# Designing a nanobody against an MCM7-like protein

The target is a metazoan protein resembling the DNA replication licensing factor MCM7, and the sequence used here may be just one domain of it. MCM7 is a subunit of the helicase that unwinds DNA during replication.

Target sequence: MGYLCPLHAVEMALLRLADVVAKEYVNEAMRLMEMSKASLTEDETETRTVNPVDAIYGIIKELAGNASSVKLSDAQQRCLTKGFTPDQFDACLGEYEDLNVWQINSNRTTIIFVQ

The binder is a nanobody (VHH) of 126 residues, numbered sequentially along the chain rather than by an antibody scheme.

Starting design: QVQLVESGGGSVQAGGSLRLSCAASGNIKSIKGYGWFRQAPGKEREGVAALYKYSGTQYYADSVKGRFTVSLDNAKNTVYLQMNSLKPEDTALYYCAANNRSSSSGYLAEEEYDYWGQGTQVTVSA

Computed backbone of the complex, before any changes:
């Protein structure tokens, strides 16, 4: 089964060394994975190095910037434009909510980052 | 394991409305999405509506678009199907379904669903 694995999110969380450094470290890791993907895509199979769920997380973080929340519709539109499926987007929302990275409000309009 | 229990079926005249409910229990954190399916006598079971748990994205069969609305109350773990402007063709046994994995074939495909309710009968008279 092509099942999304929460282990990648846990691994990224475990790279946290300090509050400020951990947040920047996660963002830098996602940036490095995107650079590695571009480099390896021309030489190897594309999806092996970057889990779609983790790639979508990076897109949502980039869209949010320093904001504490982001519109769910904006995040989904951005991910669909980049070629991800609604199923992959939903999986990202759920897996990172389970890891307490963000919370989805009850009306499902806003992704709210946990501190 | 996940248990699904439908309710709200019944008889109604054409043009009427019904609201089906499906209460989920058990290992509900594993659920990724919900679907409503129906099977009319002598016909194959078909997908009617589906909803992703976290994004709330909804999908509908063409035959019910604009008349049916799927929704989810996360606090009660209950998914609903609001059926308006009912037609005799909507007469069927309606099933609630849930999946615990990413969809690869489509959101209204019954093979993507792991858990099924017993069904609730909806009868629409002319």
């Amino acid at each position: 089964m092509g099942y999304l694995c929460p282990l990648h999110a846990v691994e990224m969380a475990l790279l946290r060394l300090a509050d400020v450094v951990a947040k920047e470290y996660v963002n830098e890791a996602m940036r490095l994975m995107e650079m590695s993907k571009a480099s390896l895509t021309e030489d190897e199979t594309e999806t092996r190095t970057v889990n779609p769920v983790d790639a979508i997380y990076g897109i949502i973080k980039e869209l949010a910037g320093n904001a504490s929340s982001v519109k769910l519709s904006d995040a989904q539109q951005r991910c669909l434009t980049k070629g991800f499926t609604p199923d992959q987007f939903d999986a990202c929302l759920g897996e990172y909510e389970d890891l307490n990275v963000w919370q989805i409000n009850s009306n499902r309009t806003t992704i709210i980052f946990v501190q | 394991q996940v248990q699904l229990v439908e309710s709200g079926g019944g008889s109604v005249q054409a043009g009427g409305s019904l609201r089906l409910s499906c209460a989920a229990s058990g290992n509900i954190k594993s659920i990724k999405g919900y679907g409503w399916f129906r099977q009319a006598p002598g016909k194959e079971r078909e997908g009617v509506a589906a909803l992703y748990k976290y994004s709330g994205t909804q999908y509908y069969a063409d035959s019910v678009k604009g008349r049916f609305t799927v929704s989810l109350d996360n606090a009660k773990n209950t998914v609903y199907l609001q059926m308006n402007s009912l037609k005799p063709e909507d007469t069927a046994l309606y099933y609630c379904a849930a999946n615990n994995r990413s969809s690869s074939s489509g959101y209204l495909a019954e093979e993507e669903y792991d858990y099924w309710g017993q069904g609730t009968q909806v009868t629409v008279s002319a």

The site on the target is mostly helical. Helices supply L72, Q76, L80, P86, D87, F89, D90, A91, L93, G94 and E97, a strand supplies I104, and loops supply S106 and R108. At the start, the binder's CDR2 sets Y52 against target D87 and D90, Y54 against L93 and G94, and S55 against F89 with a hydrogen bond to D90. In CDR3, Y107 rests on target D87 and hydrogen-bonds to its backbone.

All structures and binding outcomes here are computer predictions, not measurements. Every mutation is in the binder, and each variant is made from, and compared with, the running best.

1. The mutation G33A adds a methyl group in CDR1, where the glycine has no steady contact with the target. Predicted binding holds at about the same level. The variant cannot be placed on the target with confidence, so the alanine's contacts are unknown. The starting design remains the running best.

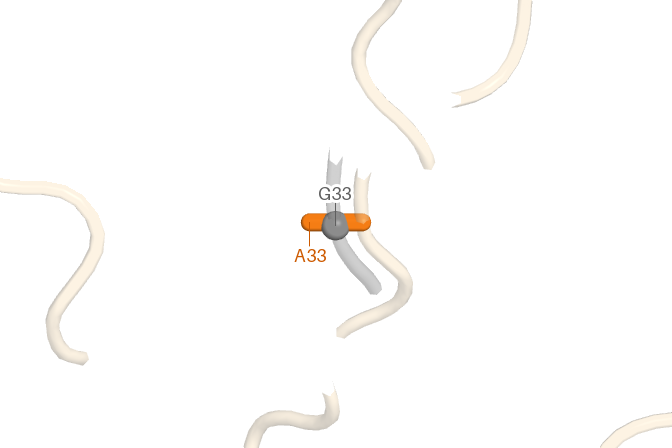
G33A is shown with no target residue close enough to draw; close-ups color the old side chain gray, the new one orange and target residues blue. Here and below, any dashes link polar atoms that lie close in one sampled model; the text counts only contacts that most of the models share.

2. Y54F and T57V each remove a hydroxyl from CDR2. Y54 lies against target L93 and G94, while T57 only grazes Q76. Incorporating the pair is predicted to reduce affinity, and neither is kept. No reliable bound arrangement emerges. Either hydroxyl could matter, but the loss cannot be assigned to one mutation when both change together.

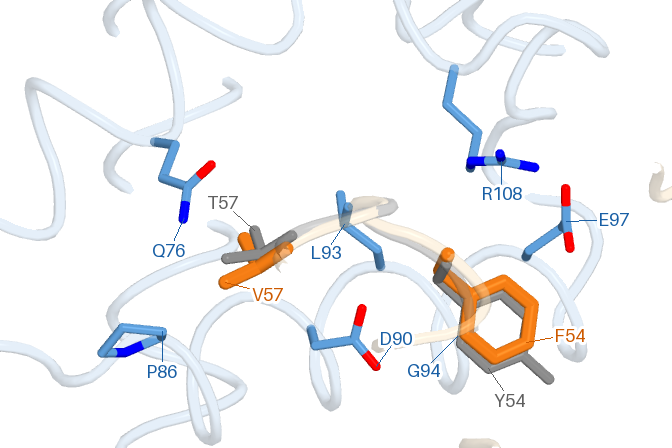
Y54F and T57V are shown with nearby target residues, including Q76, L93 and G94.

3. G56T puts a branched side chain on a CDR2 glycine that just brushes target R108. All told, the G56T variant is expected to bind more weakly, and it is set aside. Its position on the target is uncertain. Glycine allows backbone angles that threonine disfavors, so the mutation may strain the loop or simply crowd it.

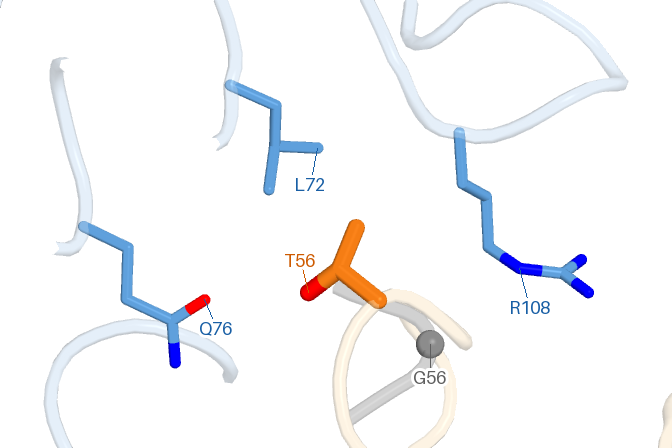
G56T is laid onto the earlier design's pose, near target L72, Q76 and R108.

4. Y52N replaces a CDR2 ring that rests on target D87 and D90 with a short, polar amide. Think of Y52N as a downgrade to predicted binding. There is no dependable structure of the complex, but asparagine probably has too little nonpolar surface to cover what tyrosine covers. Y52 stays.

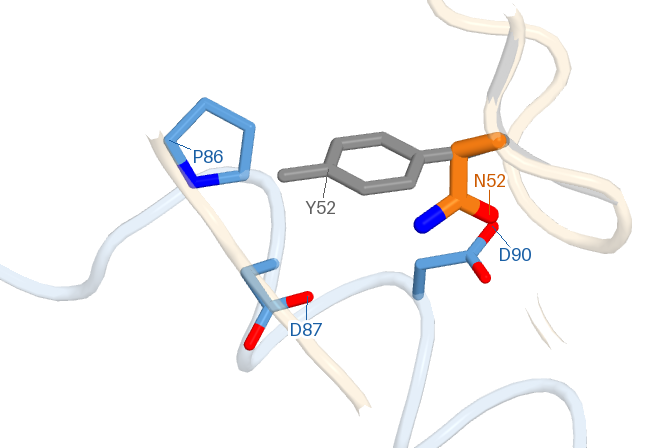
Y52N is overlaid on the earlier design's pose, with target P86, D87 and D90.

5. S55K lengthens and charges a CDR2 residue that touches target F89 and hydrogen-bonds to D90. The prediction places S55K below the running best, so the serine is retained. The variant finds no well-defined placement. Although a lysine beside an aspartate looks attractive, it probably cannot fit where the small serine does or reproduce its short-range hydrogen bond.

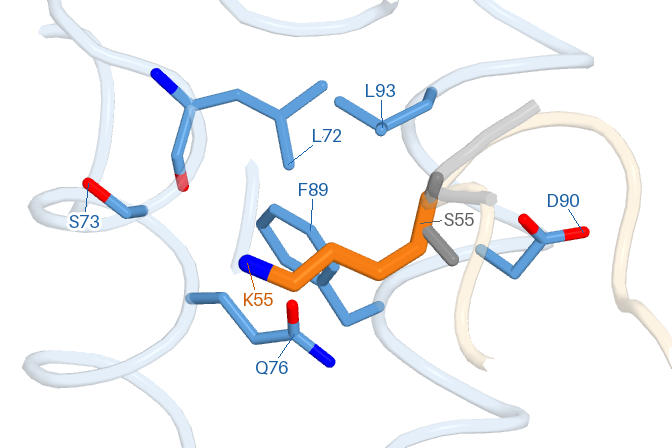
S55K is superimposed on the earlier design's pose, among target residues including F89, D90 and L93.

6. G56K in CDR2 comes together with S102Y in CDR3. The glycine lightly touches target R108, and the serine lightly touches D87 and A91. With this pair, predicted binding worsens, and the variant is dropped. Its contacts cannot be read with confidence. Losing G56 is a plausible cause, given variant 3 and the positive charge on nearby target R108, but the result does not separate the mutations.

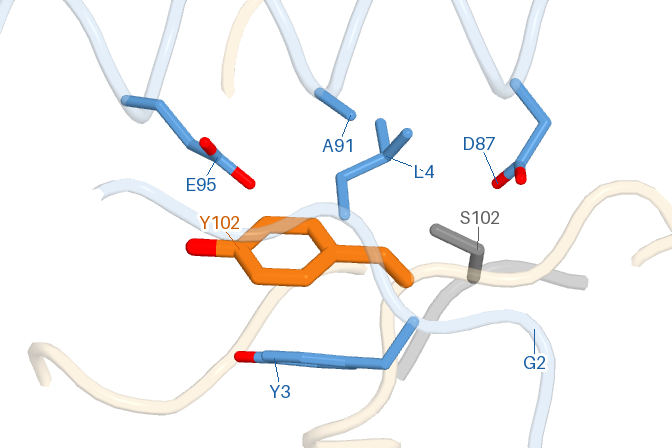
S102Y is laid onto the earlier design's pose, near target residues including D87, A91 and E95.

7. T57Y puts an aromatic ring in CDR2 where threonine only skims target Q76. Incorporating T57Y is predicted to boost affinity. The tyrosine lies against target P86. Aromatic faces pair well with proline rings, and the longer side chain probably reaches surface that a threonine or valine cannot. This variant becomes the running best.

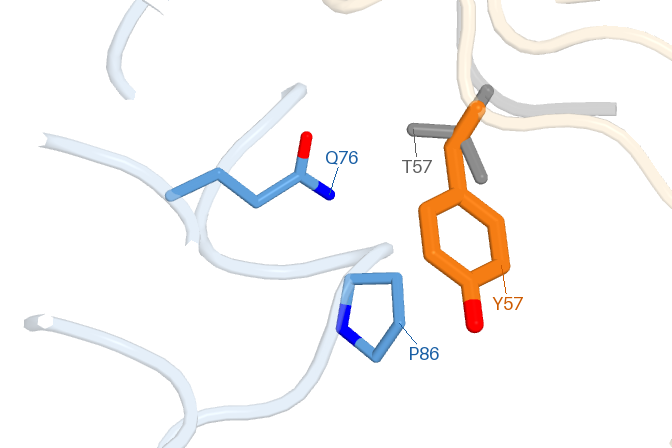
T57Y is shown beside target Q76 and P86.

8. S102F swaps a small polar residue of CDR3, now in faint contact with target D87, for a large nonpolar one. All told, the S102F variant is expected to bind more strongly. The phenylalanine settles against target D90 and A91. Alanine's small side chain leaves room for a ring to approach the helix, so the gain probably comes from burying more surface. F102 is carried forward with Y57.

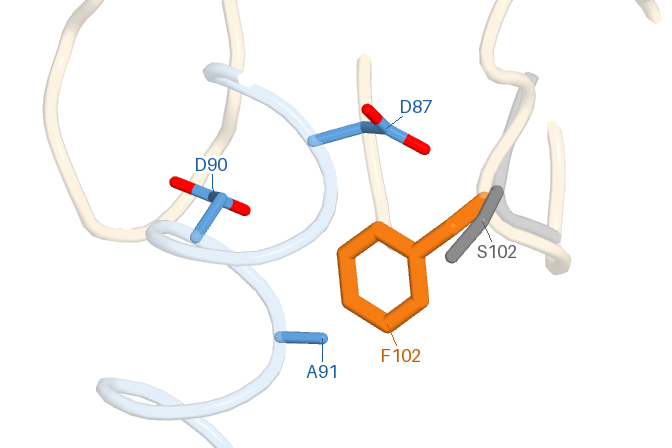
S102F is shown with target D87, D90 and A91.

9. Y54S removes the ring from a CDR2 residue that now covers target D90, L93 and G94 and makes a backbone hydrogen bond with D90. Think of Y54S as a large downgrade to predicted binding. The complex is no longer modelled with confidence. A glycine in a helix leaves a flat patch that a ring can cover, and serine is presumably too short to do so. Y54 is retained.

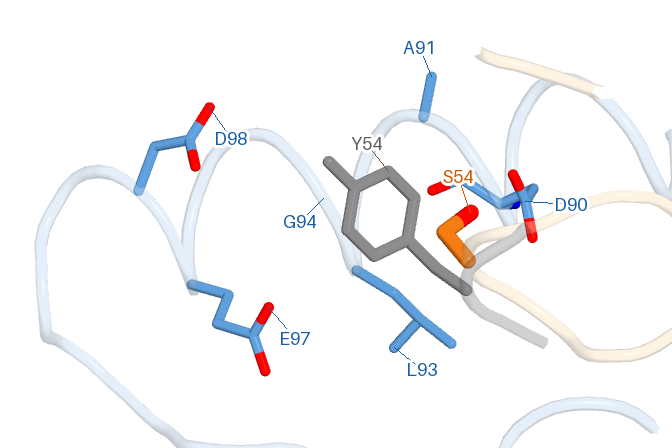
Y54S is overlaid on the earlier design's pose, near target residues including D90, L93 and G94.

10. Y52E introduces a negative charge where the binder's tyrosine contacts target P86, D87 and D90. The prediction places Y52E far below the running best, and it is discarded. No trustworthy pose is found. The likely reason is repulsion from the target's aspartates, added to the loss of nonpolar surface suspected for Y52N.

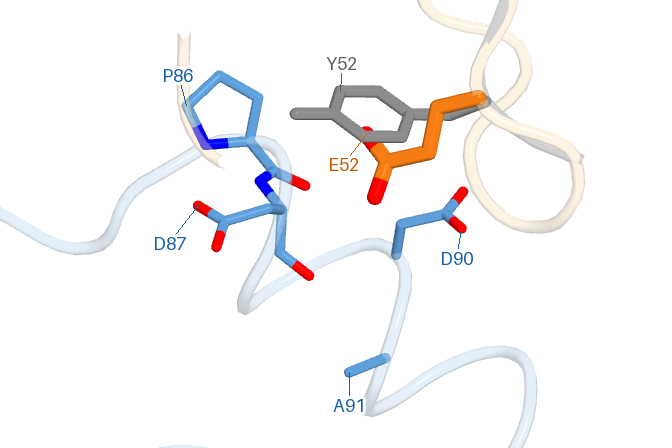
Y52E is superimposed on the earlier design's pose, with target P86, D87, D90 and A91.

11. Y52L tries a smaller, aliphatic side chain at the same position, again replacing the ring that meets target P86, D87 and D90. With Y52L, predicted binding improves. The leucine contacts P86 and D90 but gives up D87, against which the binder's Y107 comes to rest again. Taken with the asparagine and glutamate variants, this suggests that position 52 needs nonpolar bulk but not a ring. L52 joins the running best.

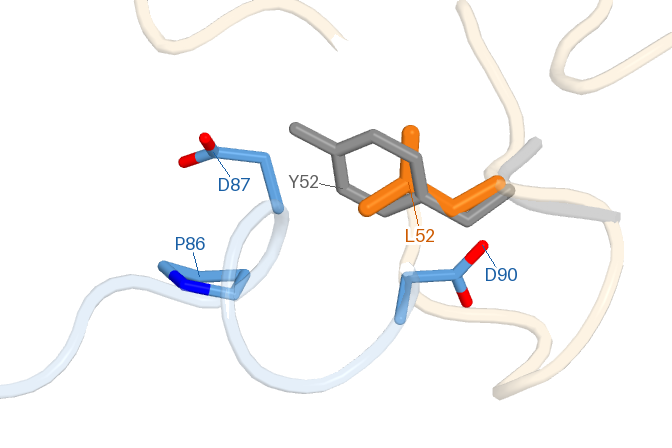
Y52L is shown next to target P86, D87 and D90.

12. G33A returns on the current background, where the CDR1 glycine still makes no lasting contact with the target. Incorporating G33A is predicted to leave affinity about the same. The alanine does not engage the target either, which fits a position outside the interface. The running best keeps its glycine.

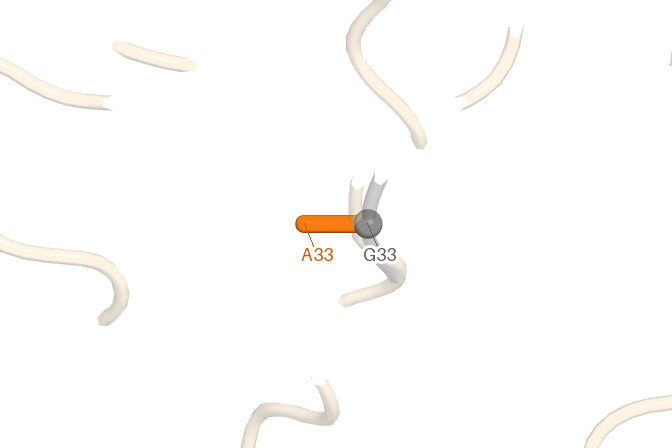
G33A is shown with the old binder laid onto the new pose, and no target residue is near enough to draw.

13. Y54R puts a long, positive side chain in place of the binder tyrosine that lies over target D90, L93 and G94 and has a backbone hydrogen bond with D90. All told, the Y54R variant is expected to bind far more weakly, and it is not kept. Yet arginine preserves those contacts and adds salt bridges to target E97 and D98, while the binder's F102 gains contact with D87. The contacts do not explain the loss. Possibly exposed salt bridges are poor compensation for a rigid ring lying flat on the helix.

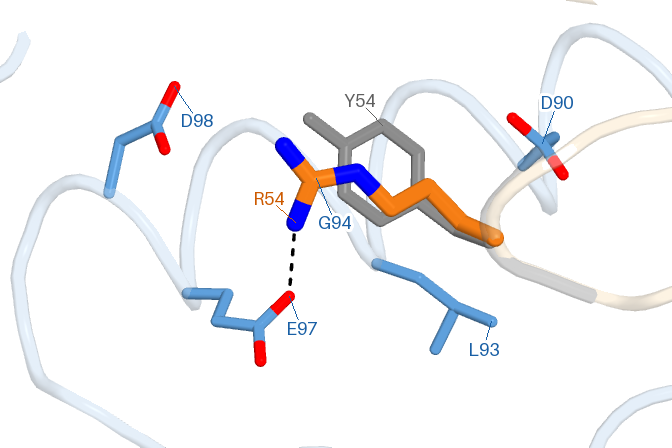
Y54R is shown with target D90, L93, G94, E97 and D98.

14. G33A is now combined with F102Y. The CDR1 glycine has no steady target contact, and the CDR3 phenylalanine sits against target D90 and A91. Think of the pair as an upgrade to predicted binding. A33 stays clear of the target, whereas Y102 contacts D87, D90 and A91 and hydrogen-bonds to D90 and to the backbone of A91. Elsewhere, the binder's S55 gains packing against D90, and its Y107 gains a hydrogen bond to D87. Because G33A alone changes little on this same background, the tyrosine hydroxyl is the likelier source of the gain, though a joint effect is possible. This also strengthens the suspicion of G56K in variant 6. Both mutations are carried forward.

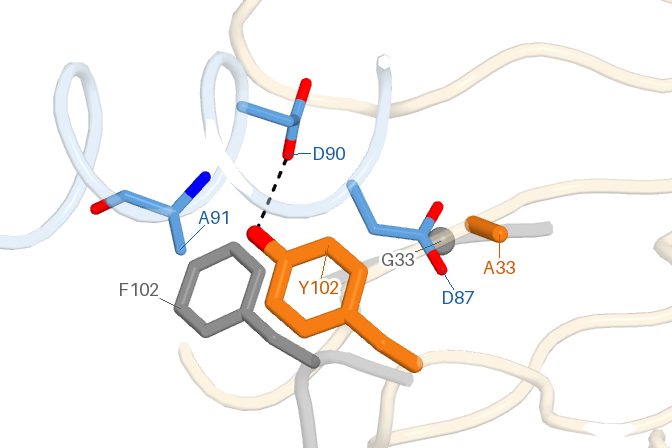
F102Y and G33A are shown with target D87, D90 and A91.

15. S103L enlarges a CDR3 residue that only grazes target D87. The prediction places S103L roughly level with the running best. The leucine likewise just brushes D87, so its extra bulk appears to find little to cover. The binder's K29 gains a salt bridge to target D98, and its S104 gains a backbone hydrogen bond with D87, but these bring no clear benefit. S103 stays.

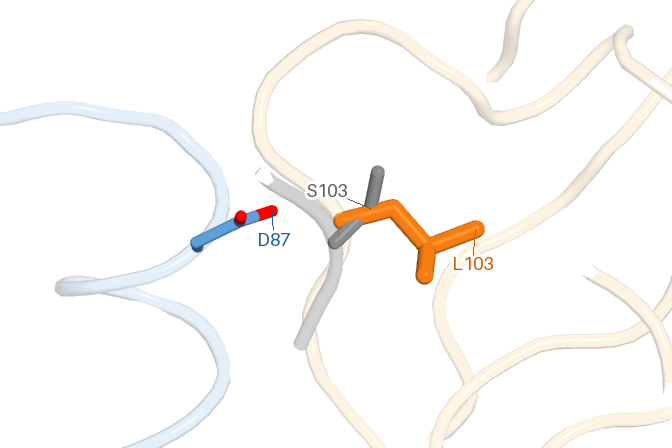
S103L is shown beside target D87.

16. Y54D places a short acidic side chain where the binder's tyrosine now contacts target D90 and G94 and keeps its backbone hydrogen bond with D90. With Y54D, predicted binding worsens sharply, and the mutation is rejected. The variant has no reliable placement. Aspartate lacks the ring, as serine and arginine do, and its charge is probably unwelcome near target D90 and E97.

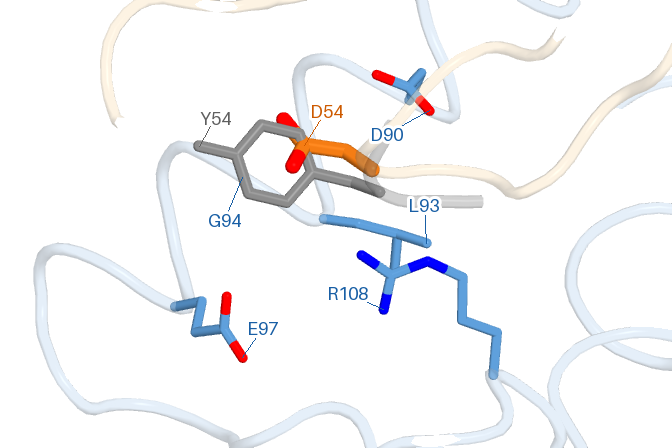
Y54D is laid onto the earlier design's pose, near target residues including D90, G94 and E97.

The best design overall is variant 14, which differs from the start by G33A, Y52L, T57Y and S102Y. It is predicted to bind far better than the starting design, and its interface is modelled with confidence.

Final design: QVQLVESGGGSVQAGGSLRLSCAASGNIKSIKAYGWFRQAPGKEREGVAALLKYSGYQYYADSVKGRFTVSLDNAKNTVYLQMNSLKPEDTALYYCAANNRYSSSGYLAEEEYDYWGQGTQVTVSA

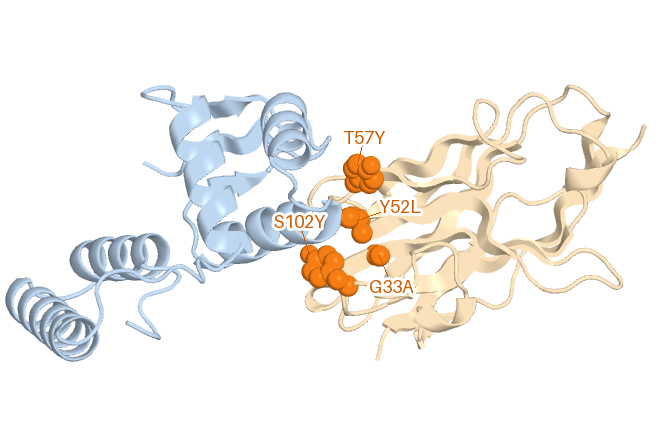
The whole final complex is shown with the target pale blue, the binder pale orange and the side chains that differ from the start as orange spheres.

The predictions favor a binder that covers the target's helical surface from P86 to G94 with uncharged side chains, centered on D90. In CDR2, they favor leucine at 52 against target P86 and D90, tyrosine at 54 over D90 and G94, a small hydrogen-bonding serine at 55 beside F89 and D90, glycine at 56, and tyrosine at 57 against Q76 and P86. In CDR3, they favor a ring at 102, preferably tyrosine, which can both cover and hydrogen-bond to target D90 and A91.

Other binder contacts are present but untested by mutation. Y107 holds target D87, while the backbone of K53 and the framework residues L72 and N74 engage target R108. Binder positions 33 and 103 appear to matter little on their own.

The predictions disfavor a short polar or acidic residue at 52, loss of the ring at 54, and added bulk at 55 or 56. They also caution against simple charge matching: although the site is acidic, neither lysine at 55 nor arginine at 54 helps. What they reward here is close nonpolar packing, supported by well-placed hydroxyl groups.